A proline in a surface loop marked this binding site on NapD, a chaperone from Hyphomicrobiales. Beside it lay alanine-rich stretches of helix, with little side chain to cover their backbone, and several acidic glutamates. The binder was a 115-residue nanobody, numbered here sequentially along its chain, as is the target.

Target sequence: MHEAVVISSLIVHARPAEMAVVRAAIAAMPGAEIHADDAAGRLIVVLETVSDRELTEMTTAIGAIGGVVGVNLVYHHTEGSAAKPAQPIRE

Starting nanobody: QVQLVESGGGLVQAGGSLRLSCAASGFTISGGYAAWYRQAPGKEREWVAAINPRGSRTKYADSVKGRFTISRDNAKNTVYLQMNSLKPEDTAVYYCYVLSRGQYWGQGTQVTVSA

Predicted starting complex, target first:
Amino acid sequence: MHEAVVISSLIVHARPAEMAVVRAAIAAMPGAEIHADDAAGRLIVVLETVSDRELTEMTTAIGAIGGVVGVNLVYHHTEGSAAKPAQPIRE
Amino acid sequence: QVQLVESGGGLVQAGGSLRLSCAASGFTISGGYAAWYRQAPGKEREWVAAINPRGSRTKYADSVKGRFTISRDNAKNTVYLQMNSLKPEDTAVYYCYVLSRGQYWGQGTQVTVSA
Repeated sequence: MHEAVVISSLIVHARPAEMAVVRAAIAAMPGAEIHADDAAGRLIVVLETVSDRELTEMTTAIGAIGGVVGVNLVYHHTEGSAAKPAQPIRE
Repeated sequence: QVQLVESGGGLVQAGGSLRLSCAASGFTISGGYAAWYRQAPGKEREWVAAINPRGSRTKYADSVKGRFTISRDNAKNTVYLQMNSLKPEDTAVYYCYVLSRGQYWGQGTQVTVSA
């Protein structure tokens, strides 16, 4: 096994009026799952990626969705290492 | 000018096959997620298939799983949808979608499957 599995949790901030569009776009991304959302426009999204590069690609793509105003990485964990809290990302 | 252009649609009998192509110009798709959507008359646009930037992960709607295959050729800046065992229910306009630094939609290609 030469490849790592990276599990990351994000808080995605979307305009409430755009939630349906944002949900649909995230749901269509291989490796992404929406675990929770609320009426204030926050979504908890878990990403399973094969590398930190893929994680960066996915988070960049999520940030480009119309209606997304912020993406905060909360946790990431690489298979075979301890889970680490992400540093806070200022909007 | 940034564009996605779909091709390969047409009329085909049930059980037949078609291959759709989506060529990007004015930007590169290699860092982007790509997907196919479709819209039948009188229905909302629905997601069909998606593929990650390197092409190593794919995802399909239940209605097409096992019949459709999404792929990409980043060197040719193109996304594909191979559609096999087509059914009349697959009749729709098919749209290419790329999500990267922005959202990009094609104008669509008609697929019509006759009984």

At the outset, the nanobody's Tyr33, Ala50 and Lys59 surrounded that proline, the target's Pro30. Its CDR2 loop reached the target's Glu54 and Glu57, while CDR3 lay against Ala61, Ala64 and Ile65. Each round swapped one or two nanobody residues in the parent sequence, meaning the best design up to that point. All structures and effects on binding were computed rather than measured, and may be mistaken.

## Round 1: Ser100Lys

Ser100Lys, in CDR3, was predicted to strengthen binding. The serine had only grazed the target's Thr60, Ala61 and Ala64, and the lysine found no steady partner. Added positive charge may have suited an acidic target, but the contacts did not explain the gain. The swap entered the parent sequence.

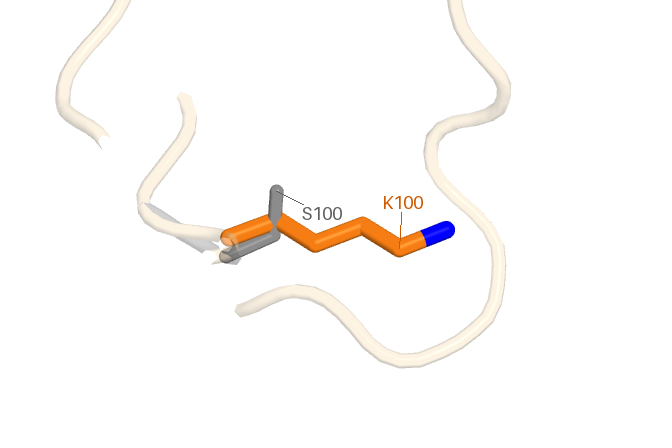
Ser100Lys, with the old side chain in gray and the new in orange; target residues, blue in these close-ups, are too distant to appear. In every panel, a dashed line is a polar contact in that particular model; the text goes by what most predictions agree on, which may be fewer bonds.

## Round 2: Tyr97Trp

With Tyr97Trp, at the start of CDR3, binding was predicted to weaken. Both rings rested on the target's Ala25 and Ala28, so the larger one reached nothing new. The nanobody's Tyr33 gained contact with target Ala61, but its Leu99 left Met29, suggesting that the extra bulk disturbed nearby packing. Tyrosine stayed.

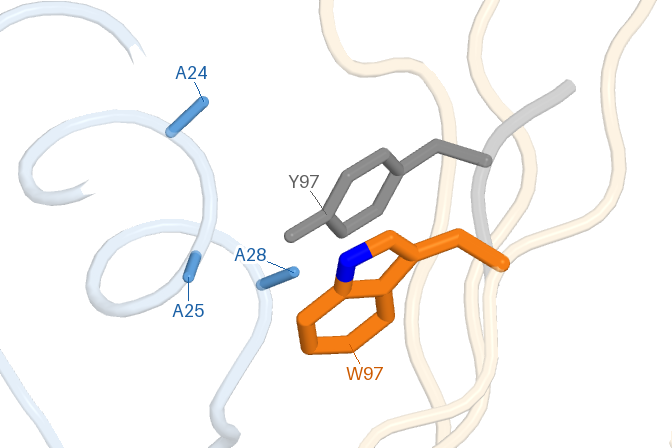
Tyr97Trp beside target Ala24, Ala25 and Ala28.

## Round 3: Arg57Lys

Arg57Lys, in CDR2, left predicted binding about the same. Both residues hydrogen-bonded to the backbone of target Glu48. The lysine traded arginine's salt bridge to Glu54 for one to Glu48 and also touched Pro30. As the pose shifted, the nanobody gained contacts around target Glu54 and lost others at Ala24, Ala25 and Ala28. These changes apparently balanced, and arginine was retained.

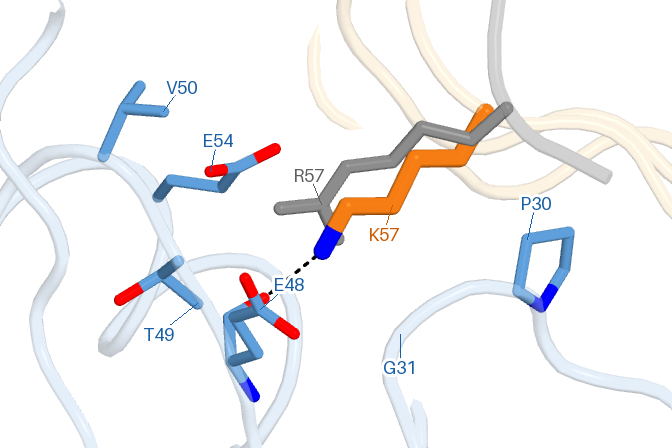
Arg57Lys with target Pro30, Glu48 and Glu54.

## Round 4: Tyr33Asn and Lys59Gly

Pairing Tyr33Asn in CDR1 with Lys59Gly in CDR2 was predicted to weaken binding severely, and no reliable complex could be modelled. The tyrosine had covered the target's Met29 and Pro30. The lysine had lain against Pro30 while hydrogen-bonding to the backbone of Ala27 and Ala32. Shortening both probably stripped away much of the grip on this loop, though their separate shares were unknown. Neither swap was kept.

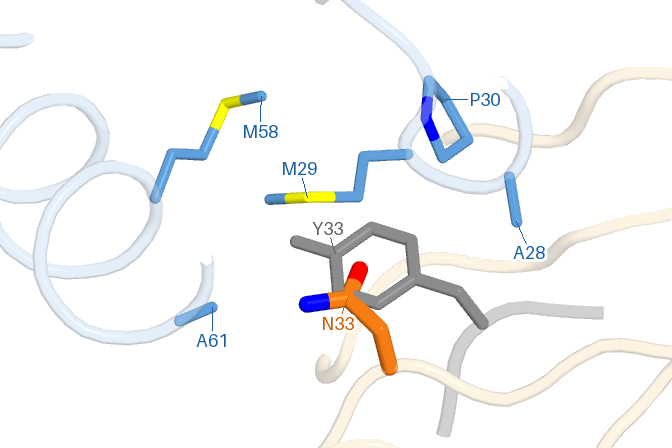
Tyr33Asn near target Met29, Pro30 and Met58.

## Round 5: Tyr97Arg and Gln103Arg

The CDR3 swaps Tyr97Arg and Gln103Arg were together predicted to weaken binding greatly, again leaving no dependable pose. Tyr97 had packed against the target's Ala25 and Ala28, while Gln103 had brushed Val21, Ala25 and Ile65. That nonpolar patch offered no acidic side chain, which may have made it a poor home for two arginines. The parent sequence stood.

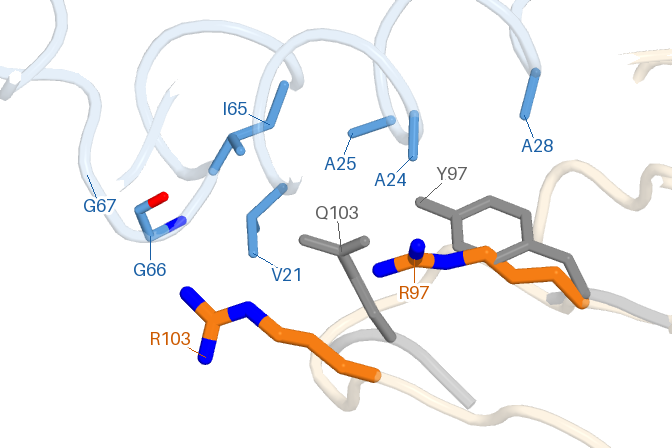
Tyr97Arg and Gln103Arg, overlaid on the earlier pose, near target Val21, Ala25, Ala28 and Ile65.

## Round 6: Arg54Ser and Gly102Ala

Arg54Ser in CDR2, combined with Gly102Ala in CDR3, was predicted to strengthen binding greatly. Neither old residue had held a steady contact. The serine hydrogen-bonded to target Glu54 through both backbone and side chain, whereas the alanine merely grazed Ala64.

The pose shifted, bringing the nanobody's Asn52 and Pro53 onto that same glutamate. Losses included its Arg57 salt bridge there and its Tyr37 hydrogen bond to target Ala24. A short polar residue plausibly let CDR2 close around the glutamate, although the two swaps were not tested apart. Both were carried forward.

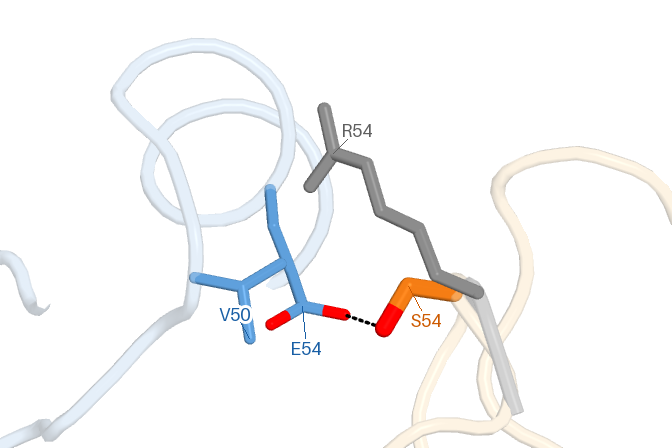
Arg54Ser with target Val50 and Glu54, the old nanobody overlaid on the new pose.

## Round 7: Asn52Lys and Thr58Val

Binding was predicted to weaken when CDR2 received Asn52Lys and Thr58Val. The lysine replaced asparagine's hydrogen bond to target Glu54 with a salt bridge, and also reached Pro30 and the backbone of Glu48. However, the nanobody's Arg57 lost its packing on those last two residues, so the lysine may simply have displaced a neighbor. Valine, like threonine, hardly met target Pro30. The pair was dropped.

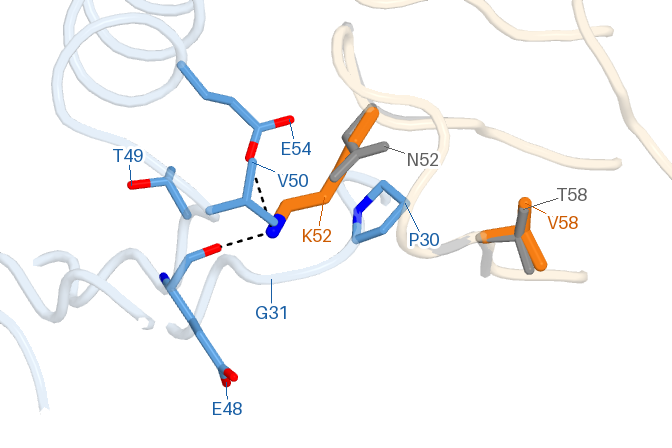
Asn52Lys and Thr58Val near target Pro30, Glu48 and Glu54.

## Round 8: Leu99Asn

Leu99Asn, in CDR3, made little difference to predicted binding. Leucine had packed against the target's Ala61, Ala64 and Ile65. Asparagine kept only Ala61, but added a hydrogen bond to its backbone. Meanwhile the nanobody's Arg101 reached target Thr60 and its Gln103 engaged Ala64, perhaps making up for the lost nonpolar contact. Leucine remained.

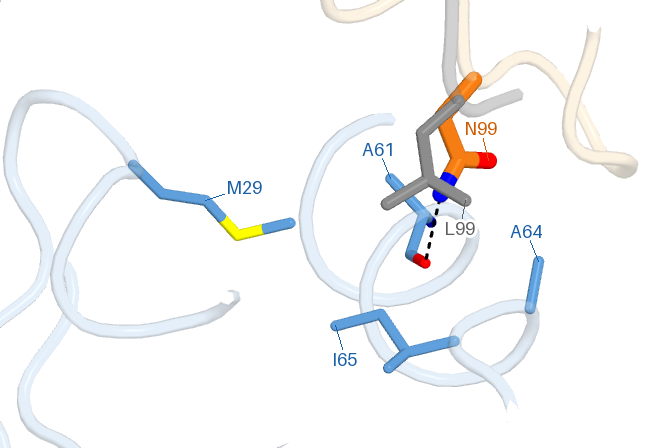
Leu99Asn facing target Ala61, Ala64 and Ile65.

## Round 9: Leu99Trp

At the same position, Leu99Trp was predicted to weaken binding sharply. Tryptophan kept leucine's partners and even hydrogen-bonded to the backbone of target Ala61, but the pose moved. The nanobody gained contacts at target Ala24 and Ala28, while its Trp47 left Ala28 and its Asn52 let go of Glu54. A spot that accepted leucine or asparagine seemed too tight for so large a ring, and the swap was discarded.

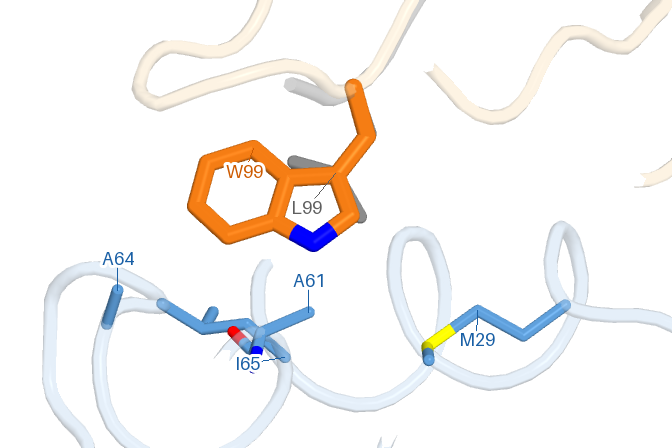
Leu99Trp with target Met29, Ala61, Ala64 and Ile65, the old nanobody overlaid on the new pose.

## Round 10: Leu99Trp and Arg101Tyr

Leu99Trp together with Arg101Tyr, also in CDR3, was predicted to weaken binding drastically, with no trustworthy pose. The parent's Arg101 had only skimmed the target's Thr60 and Ala64. Since tryptophan alone had already been costly in the model, the tyrosine's own effect was unclear, beyond its failure to rescue the design. Neither was adopted.

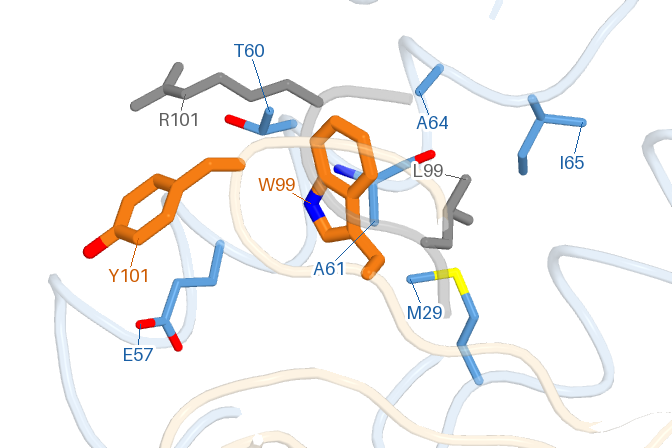
Leu99Trp and Arg101Tyr near target Thr60, Ala61, Ala64 and Ile65.

## Round 11: Lys59Arg and Gln103Glu

Lys59Arg in CDR2 and Gln103Glu in CDR3 were jointly predicted to strengthen binding. The lysine had packed on the target's Ala28 and Pro30 and hydrogen-bonded to the backbone of Ala27. Arginine preserved all this and added packing on Met29, hydrogen bonds to the Met29 and Ala32 backbone, and a salt bridge with Glu33. Its branched tip carries several hydrogen-bond donors, a natural match for exposed carbonyls.

At position 103, a glancing contact gave way to packing on target Ile65 and a hydrogen bond to the backbone of Gly66. Either swap could have driven the gain, and both joined the parent sequence.

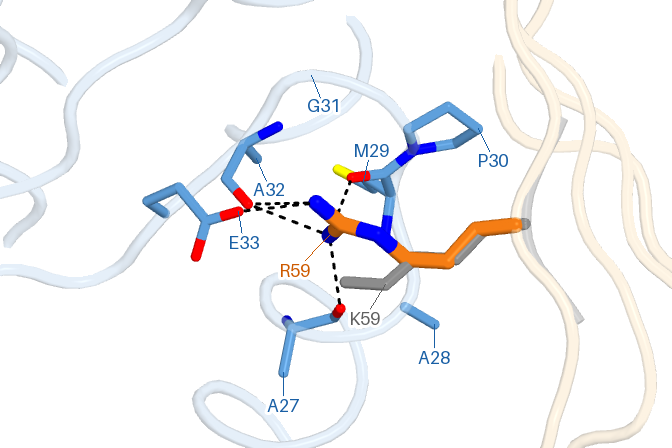
Lys59Arg along the target segment from Ala27 to Glu33.

## Round 12: Pro53Ala and Arg57Glu

The CDR2 pair Pro53Ala and Arg57Glu was predicted to weaken binding substantially. Proline had nestled against the target's Glu54, Glu57 and Met58, whereas alanine scarcely reached the two glutamates. The new glutamate gave up arginine's packing on target Pro30 and its salt bridge with Glu48. The pose shifted, and the nanobody's Ser54 lost its backbone hydrogen bond to target Glu54. Lost packing and charge repulsion were both plausible causes, and the pair was set aside.

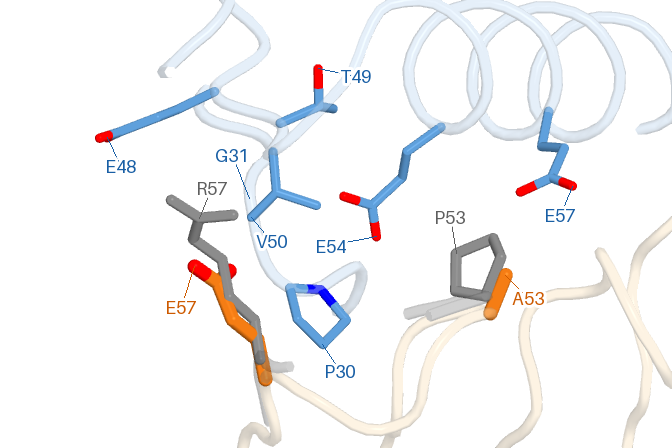
Pro53Ala and Arg57Glu with target Pro30, Glu48, Glu54 and Glu57.

## Round 13: Arg57Ser and Glu103Gly

Combining Arg57Ser in CDR2 with Glu103Gly in CDR3 was predicted to weaken binding markedly. Serine lost target Glu48 and only brushed Pro30, while glycine released Ile65 and Gly66. In the altered pose, the nanobody's Tyr33, Trp47 and Asn52 also lost contacts, although Tyr97 and Leu99 gained some. Trimming both edges of the interface may have unsettled the whole, and the parent sequence was unchanged.

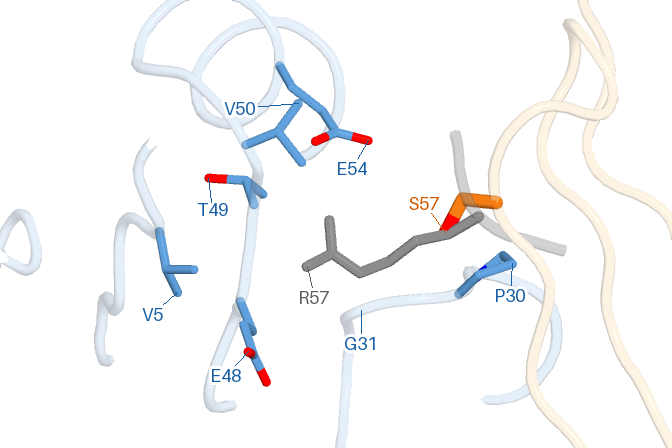
Arg57Ser near target Pro30, Glu48 and Glu54.

## Round 14: Ser56Tyr

Predicted binding held roughly level with Ser56Tyr, in CDR2. The serine had barely reached target Val50, whereas the ring lay against both Val50 and Met1. The nanobody's Asn52 picked up target Pro30 and Met58 but lost its hydrogen bond to Glu54, possibly cancelling any benefit. Serine was kept.

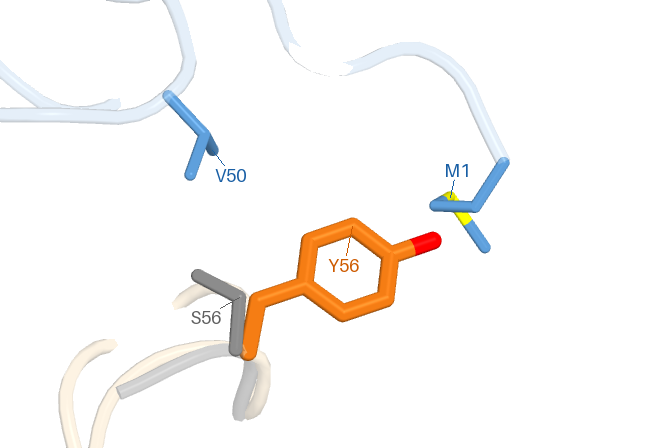
Ser56Tyr beside target Met1 and Val50.

## Round 15: Ser54Arg and Lys100Ser

Ser54Arg and Lys100Ser, which restored two starting residues, were predicted to weaken binding greatly. Arginine rested on target Val50 instead of hydrogen-bonding to Glu54, and the nanobody's Asn52 and Pro53 lost their packing on that glutamate. Position 100 kept the same faint contacts. This supported a role for the nanobody's Ser54, though losing the previously favorable Lys100 could also have contributed. Both reversions were rejected.

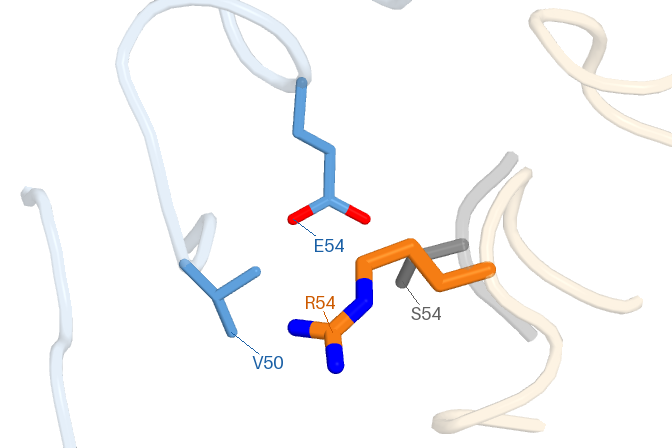
Ser54Arg with target Val50 and Glu54.

## Round 16: Arg57Asn

Arg57Asn had no appreciable effect on predicted binding. Asparagine still packed against target Pro30 but lost Glu48 altogether. The salt bridge therefore seemed dispensable, and its loss alone was unlikely to explain rounds 12 and 13. Arginine stayed in the parent sequence.

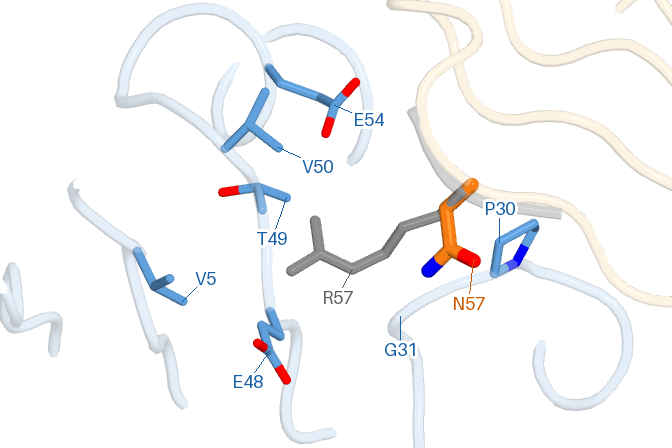
Arg57Asn near target Pro30 and Glu48.

## Round 17: Gly31Ala and Arg59Trp

Gly31Ala in CDR1 with Arg59Trp in CDR2 was predicted to weaken binding severely, yielding no credible pose. The glycine had just grazed target Glu57, whereas the arginine had bound the segment from Ala27 to Glu33. Tryptophan could reproduce neither its charge nor its multiple hydrogen bonds, making that swap the likelier cause, though the alanine could not be excluded. Neither was retained.

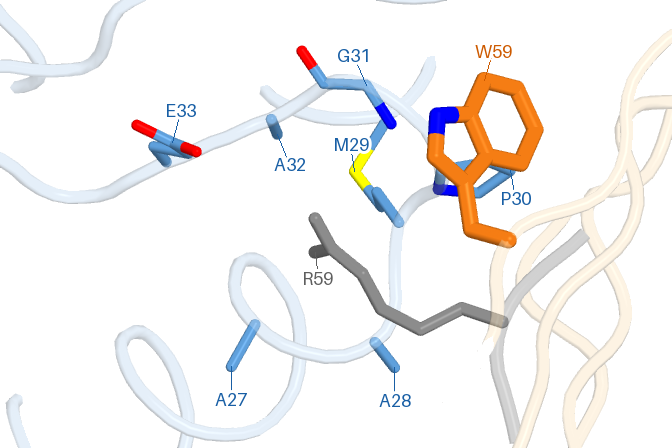
Arg59Trp beside the target segment from Ala27 to Glu33.

## The resulting design

The best design was the parent sequence from round 11, carrying Arg54Ser, Lys59Arg, Ser100Lys, Gly102Ala and Gln103Glu. It had a confidently modelled interface and was predicted to bind far more strongly than the starting nanobody.

Final nanobody: QVQLVESGGGLVQAGGSLRLSCAASGFTISGGYAAWYRQAPGKEREWVAAINPSGSRTRYADSVKGRFTISRDNAKNTVYLQMNSLKPEDTAVYYCYVLKRAEYWGQGTQVTVSA

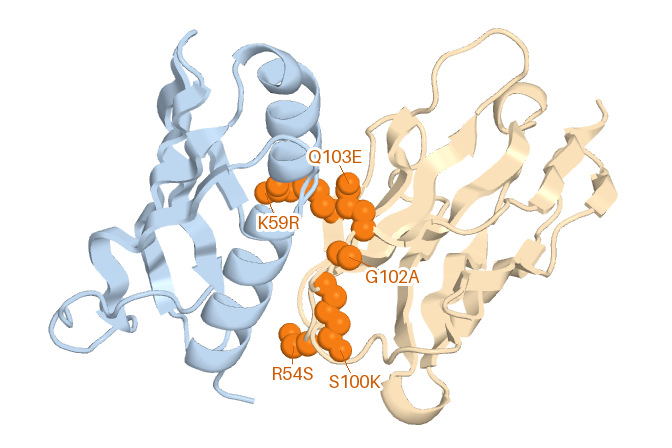
The final complex, with NapD in pale blue, the nanobody in pale orange and the side chains changed from the start as orange spheres.

## What NapD asked of a binder

The predictions favored a firm hold on two target features, although paired swaps left individual contributions uncertain. Around the target's Pro30, they favored nonpolar cover from the nanobody's Tyr33, Ala50 and framework Trp47, with Arg59 donating hydrogen bonds to the exposed backbone. At the target's Glu54, they favored the compact nanobody trio Asn52, Pro53 and Ser54 over designs with long basic side chains at 52 or 54.

In CDR3, the models preferred tyrosine at 97, a medium-sized residue such as leucine or asparagine at 99, and lysine at 100 despite its lack of firm contact. Glu103 suited the edge at target Ile65 and Gly66. Nanobody position 57 accepted arginine, lysine or asparagine, each able to pack on target Pro30.

The predictions argued against tryptophan at nanobody positions 97 and 99, paired arginines facing the nonpolar patch, and combinations that removed Arg59 or trimmed several contacting side chains at once. An added contact tended to bring no predicted benefit when it cost a neighbor its hold.